# Fitting a nanobody to a helical patch on an acyl carrier protein

This site posed a problem of mixed chemistry: a binder had to cover exposed hydrophobic side chains while accommodating the polar groups beside them. The target was an acyl carrier protein from Sphingomonadaceae, and the binder was a nanobody. All structures were computed, and every change in binding reflects a prediction about the modelled interface, not a measurement.

Target sequence: MEQSRAAILETIQGIVESVLGVPGVAMTEDTTAQDVDGWDSLTHVQIIVAIEQHYNIRFSFSEVAQLENAGSLIDAVLRHTGG

Starting nanobody: EVQLVESGGGLVQPGGSLRLSCAASGRTSSIDVGGWFRQAPGQEREFVALISMSSGVADYSDSAKGRFTISRDNAKNTVYLQMNSLKPEDTGVYFCAALLWGSGGGLYWGQGTQVTVSS

The predicted pose of the binder on its target:
């Protein structure tokens, strides 16, 4: 099944809400970790691993290092699922 | 580039204790977060504990709270997991994880150390 950017963003939003224990996190592709309460270095690791498990993928360490916002996270997911 | 080496795993009876160590070598100055995930055969990796190397603030999974303690020694670039009151459900391979910032950064993993809790 083809993954759209909007579908991936919705999935990421749900994972973030679950990891952080908060509802209604409004995200756009420009959203950064700094924009989201509770998204810190510790929860960042948990969020990344949860995304990897959801899509059954493994990000390279350089992909994780290059994450700037939700858009770059979508890009990383697409590199592994679109291929 | 960072290498992570876990140690301290083994066979222990229920109710027992183990202390895991994760020693980092290489370009360790950029390590932001260290911690532990575990995986039993046929299951997904499970979050256990994470610690900020700079602040010492830690986060634990529900299954780890009250039984496990994560700590770090920045001088040795080492993260520890003290595991008490071990249960058969704790059985699995324990992987060290480190999040690095900057050039050459990212999320790095060790090779894992086996923990078996069995009578």
């Amino acid at each position: 099944m083809e993954q759209s950017r909007a579908a991936i963003l919705e999935t990421i939003q749900g994972i973030v809400e679950s990891v952080l224990g908060v509802p209604g996190v409004a995200m756009t592709e420009d959203t950064t970790a700094q924009d989201v309460d509770g998204w810190d270095s510790l929860t960042h690791v948990q969020i990344i691993v949860a995304i990897e498990q959801h899509y059954n993928i493994r990000f390279s360490f350089s992909e994780v290092a290059q994450l700037e916002n939700a858009g770059s996270l979508i890009d990383a997911v697409l590199r592994h699922t679109g291929g | 580039e960072v290498q992570l080496v876990e140690s301290g795993g083994g066979l222990v009876q229920p109710g027992g204790s183990l202390r895991l160590s994760c020693a980092a070598s290489g370009r360790t100055s950029s390590i932001d977060v260290g911690g532990w995930f575990r995986q039993a055969p046929g299951q997904e990796r499970e979050f256990v504990a994470l610690i900020s190397m700079s602040s010492g603030v830690a986060d634990y999974s529900d299954s780890a709270k009250g039984r496990f303690t994560i700590s770090r020694d920045n001088a040795k670039n080492t993260v520890y997991l003290q595991m008490n009151s071990l249960k058969p459900e704790d059985t699995g391979v324990y992987f060290c994880a480190a999040l690095l910032w900057g050039s050459g950064g990212g999320l790095y993993w060790g090779q894992g150390t086996q923990v078996t809790v069995s009578s």

Numbering is sequential along each chain and follows no antibody scheme. In the starting model, binder V33, F37, L50, L99 and L107 gathered around target V45. Binder D59 hydrogen-bonded to target Q46, and binder Y108 lay against target F61.

## Round 1: L107→F

Predicted binding for the L107→F variant was far weaker than for the starting design. The CDR3 leucine had rested on target V45 and V64, and with phenylalanine the nanobody could not be placed reliably. The ring was probably a poor shape for that space.

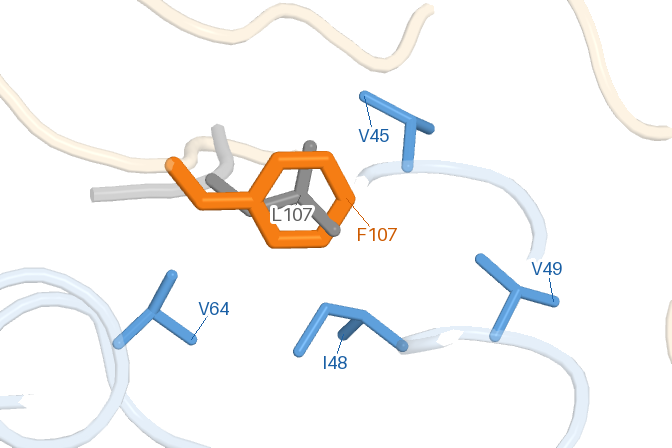
L107→F, with the old side chain in gray, the new one in orange, and target V45, I48, V49 and V64 in blue. Here and below, any dashes link polar atoms that lie close in one sampled model; the text goes by what most predictions agree on, which may be fewer bonds.

## Round 2: L50→I

After L50→I, the binder was predicted to hold the target much more loosely than the starting design did. This CDR2 leucine had spanned target L42, V45 and Q46, and the variant had no dependable pose. Isoleucine is the same size but branches nearer the backbone, which suggests that shape mattered.

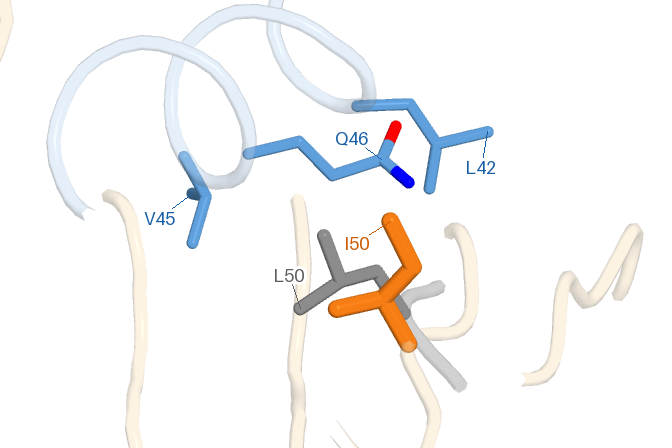
L50→I beside target L42, V45 and Q46.

## Round 3: L100→I + L107→F

Adding L100→I + L107→F was expected to weaken binding greatly. Binder L100, in CDR3, had no consistent target contact, whereas L107 had met target V45 and V64. The new pose was uncertain. Since L107→F had been damaging alone, little could be learned about the isoleucine.

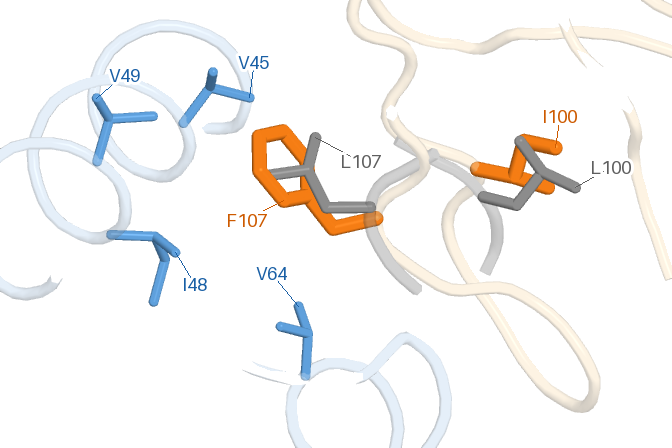
L100→I + L107→F with target V45, I48, V49 and V64.

## Round 4: G106→S + Y108→I

Swapping in G106→S + Y108→I gave a much weaker predicted binder. In CDR3, G106 had grazed target F61, V64 and A65, while Y108 leaned on that same phenylalanine. No convincing pose emerged. Serine may have crowded the loop, or isoleucine disturbed its packing, but the effects could not be separated.

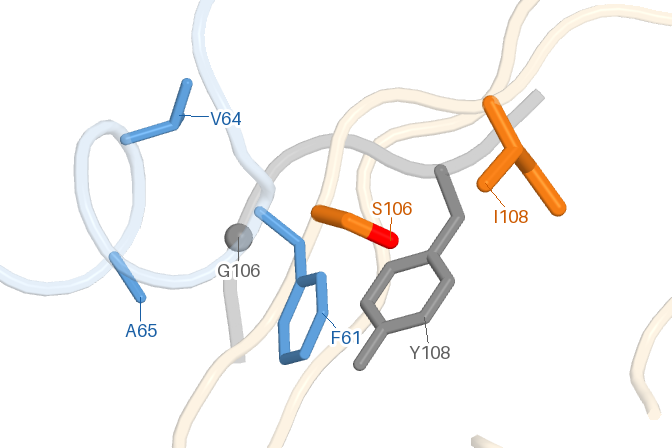
G106→S + Y108→I near target F61, V64 and A65.

## Round 5: S52→Y + L99→T

Computed binding for S52→Y + L99→T fell far below that of the starting design. Binder S52, in CDR2, had brushed target L42, and L99, in CDR3, had covered target V45. With the variant's placement unresolved, added bulk at one position and lost hydrophobic surface at the other were both plausible causes.

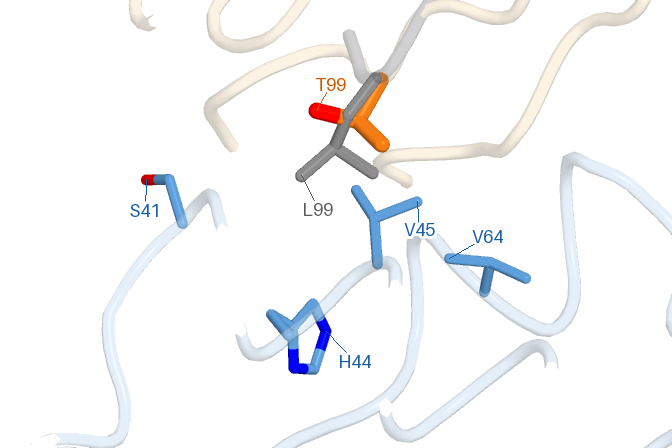
L99→T, with the variant laid onto the earlier design's pose, beside target S41, H44, V45 and V64.

## Round 6: L99→D

After L99→D, the modelled grip was looser than the starting design's. The pose was unreliable, but the old contact suggested a reason: aspartate is costly to strip of water and a poor substitute for leucine against target V45.

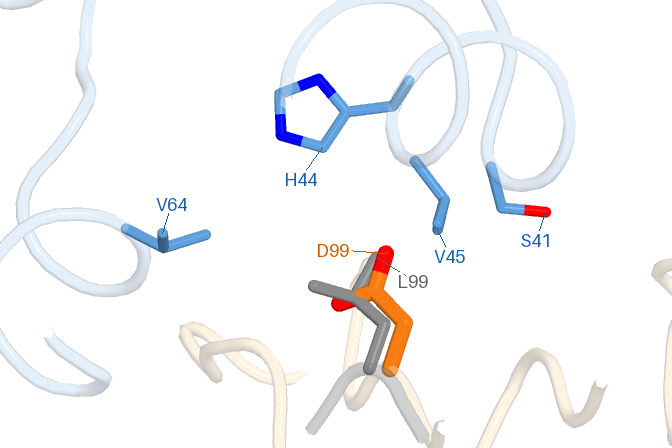
L99→D with target S41, H44, V45 and V64.

## Round 7: L107→W

Introducing L107→W was predicted to make binding much weaker. As with phenylalanine, replacing the leucine that touched target V45 and V64 left no trustworthy pose. Both results suggested that this position accommodated an aliphatic side chain better than a broad, rigid ring.

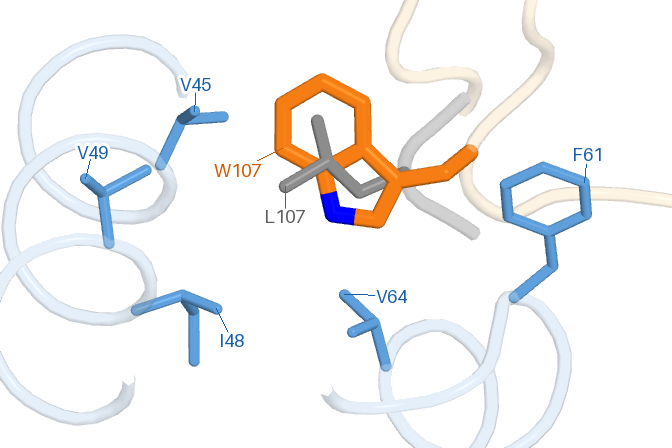
L107→W among target V45, I48, V49, F61 and V64.

## Round 8: G105→P

With G105→P, the nanobody ended up a weaker predicted binder. The CDR3 glycine had only skimmed target F61, S62 and A65, and the variant's placement was doubtful. Proline restricts the backbone and removes its amide hydrogen, either of which might have unsettled the loop.

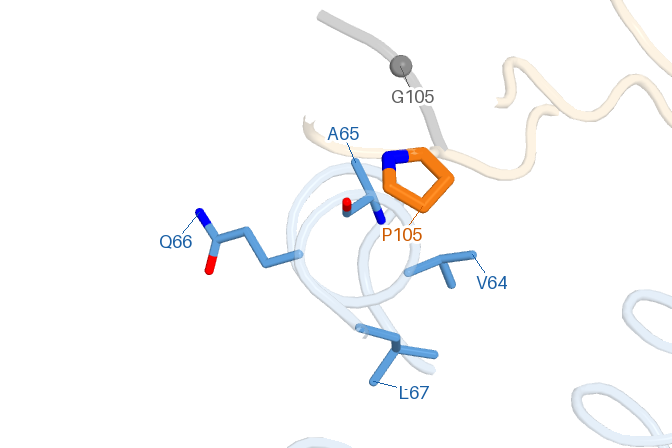
G105→P, with the variant superimposed on the earlier design's pose, near target V64, A65, Q66 and L67.

## Round 9: L99→N + G105→A

Predicted affinity for L99→N + G105→A was far lower than for the starting design. No reliable pose showed what became of binder L99's contact with target V45, or G105's light touch near target A65. A polar replacement for leucine echoed round 6, although the alanine may also have contributed.

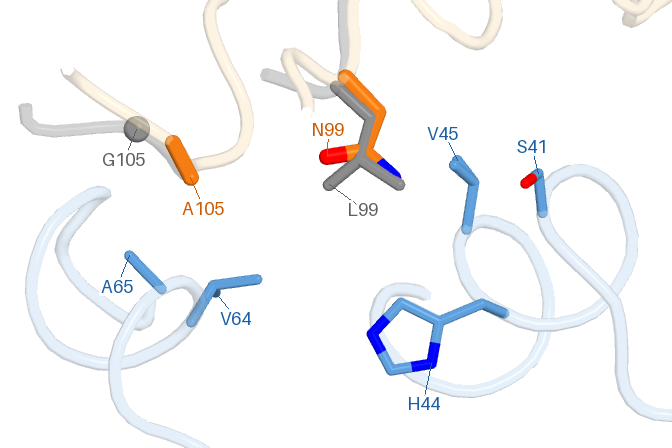
L99→N + G105→A with target S41, H44, V45, V64 and A65.

## Round 10: V57→T

After V57→T, the binder was predicted to hold on about as tightly as the starting design, and the mutation was not kept. Both CDR2 side chains scarcely reached target L42. Their similar shapes and marginal contact probably explained the indifference.

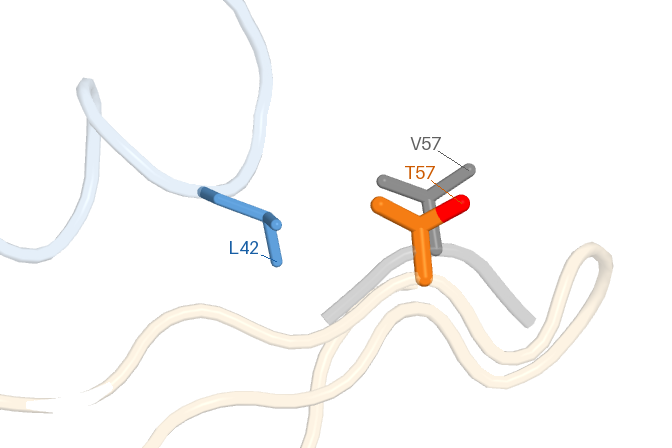
V57→T beside target L42.

## Round 11: S52→P + Y108→H

Adding S52→P + Y108→H was expected to weaken binding sharply, so the starting design remained the best design so far. The serine had lain at the edge of target L42 and the tyrosine against target F61, but the variant could not be positioned with confidence. Proline may have distorted CDR2, or the more polar histidine may have packed less well.

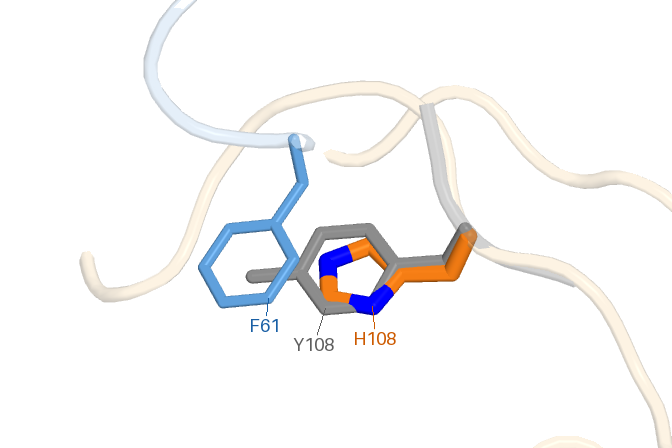
Y108→H, with the variant laid onto the earlier design's pose, beside target F61.

## Round 12: S52→N + V57→K

Swapping in S52→N + V57→K produced a stronger predicted binder, which became the best design so far. Both original residues had merely grazed target L42. Now binder N52 hydrogen-bonded to target S41, while K57 formed a salt bridge with target D40 and lay against target L42. Binder D59 also gained contact with that leucine.

Lysine seemed well suited here, with a hydrocarbon stem for the leucine and a charged tip for the aspartate. Still, neither mutation was tested alone, so the gain belonged to the pair.

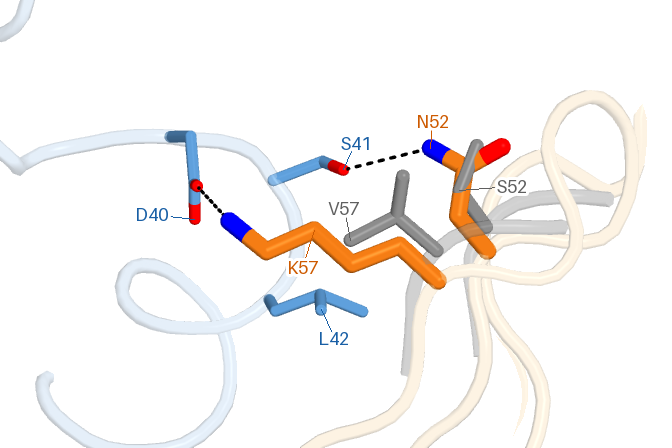
S52→N + V57→K with target D40, S41 and L42.

## Round 13: D59→N + Y108→V

Computed binding for D59→N + Y108→V was stronger than for the best design so far, and both mutations were carried forward. In CDR2, N59 preserved the contact with target L42 and the hydrogen bond to target Q46. Binder V108 still met target F61, which now also touched binder L100.

Removing a negative charge may have helped on a face bearing target D40, and the smaller valine may have let CDR3 settle differently. Their separate contributions remained unknown.

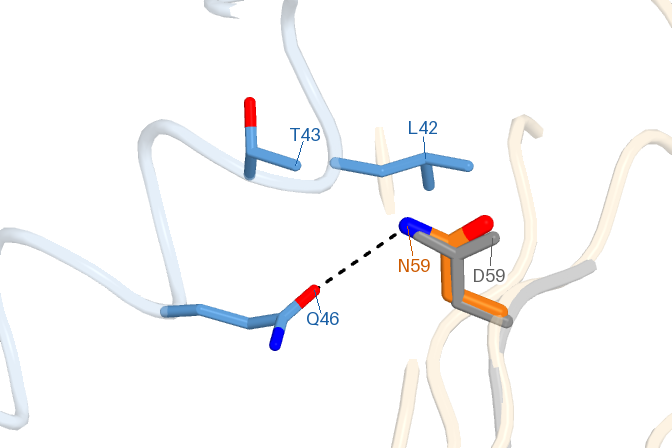
D59→N beside target L42, T43 and Q46.

## Round 14: L107→F + V108→R

After L107→F + V108→R, the predicted hold was far looser than that of the best design so far. Binder L107 had by now been resting on target V64, and phenylalanine reached target V45 and V49 as well. Binder R108 kept contact with target F61, but binder L100 lost it.

Touching more residues evidently did not guarantee a better fit. The result agreed with the earlier aromatic mutations at 107, although the arginine could have added its own penalty.

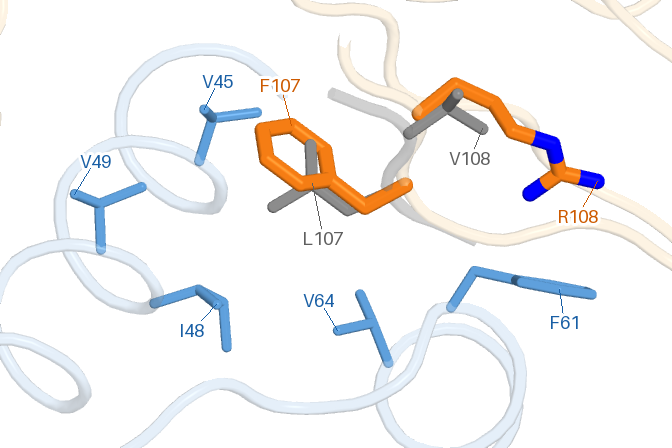
L107→F + V108→R with target V45, I48, V49, F61 and V64.

## Round 15: G105→R

Adding G105→R was predicted to tighten binding, giving a new best design so far. In the preceding best, the glycine had made a backbone-to-backbone hydrogen bond with target A65. Arginine only brushed target S41, V64 and A65, and binder E44 lost its contact with target Q53. These contacts did not explain the improvement.

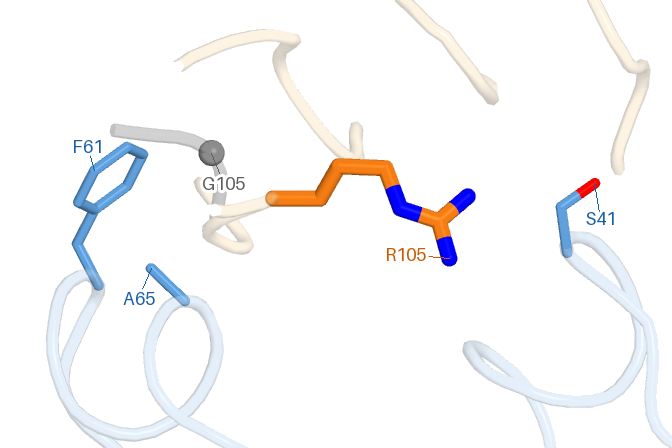
G105→R near target S41, F61 and A65.

## Round 16: N59→D + R105→G

With N59→D + R105→G, the nanobody became a weaker predicted binder, and neither reversion was kept. Binder residue 59 retained its contact with target L42 and its hydrogen bond to target Q46, while residue 105 stayed at the fringe of target V64 and A65. Undoing round 15 could have accounted for the loss, leaving the role of charge at 59 unsettled.

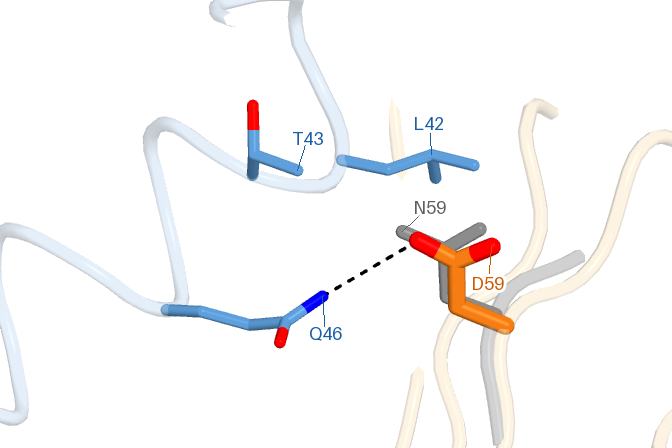
N59→D beside target L42, T43 and Q46.

## Round 17: V33→E

Predicted binding for V33→E was far weaker than for the best design so far. The CDR1 valine had nestled against target S41, L42 and V45, and the variant had no credible pose. A longer, charged side chain probably could not be accommodated on that largely hydrophobic surface.

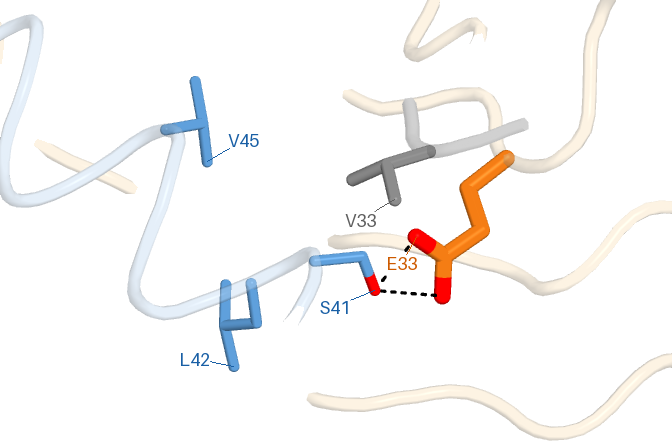
V33→E with target S41, L42 and V45.

## The final design

The overall best came from round 15 and carried S52→N + V57→K + D59→N + G105→R + Y108→V. Its interface was modelled with confidence, and its predicted binding was far stronger than the starting design's.

Final nanobody: EVQLVESGGGLVQPGGSLRLSCAASGRTSSIDVGGWFRQAPGQEREFVALINMSSGKANYSDSAKGRFTISRDNAKNTVYLQMNSLKPEDTGVYFCAALLWGSGRGLVWGQGTQVTVSS

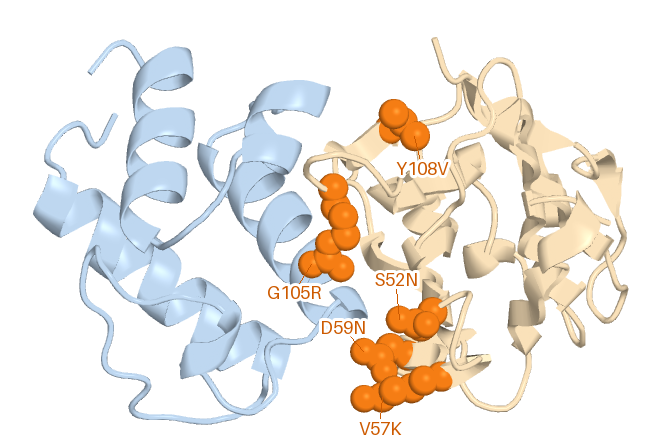
The final complex, with the target in pale blue, the binder in pale orange and the side chains that differ from the start as orange spheres.

## What this target wants from a binder

The predictions favored an aliphatic core: binder V33 and L50 over target L42 and V45, binder L99 on target V45, binder L107 on target V64, and binder L100 on target F61. Framework aromatics extended it, with F37 and W109 on target V49 and F47 on target Q46, though these were never varied.

Around that core, they favored polar CDR2 side chains with specific partners: N52 for target S41, K57 for target D40, and N59 for target Q46. In CDR3, arginine at 105 improved predicted binding for no clear structural reason, while valine at 108 was supported only as part of a pair.

The predictions argued against aromatic rings at binder position 107, acidic residues at 33 or 99, isoleucine at 50 and proline at 105. Overall, they favored preserving the shape of the hydrophobic core and seeking gains around its rim.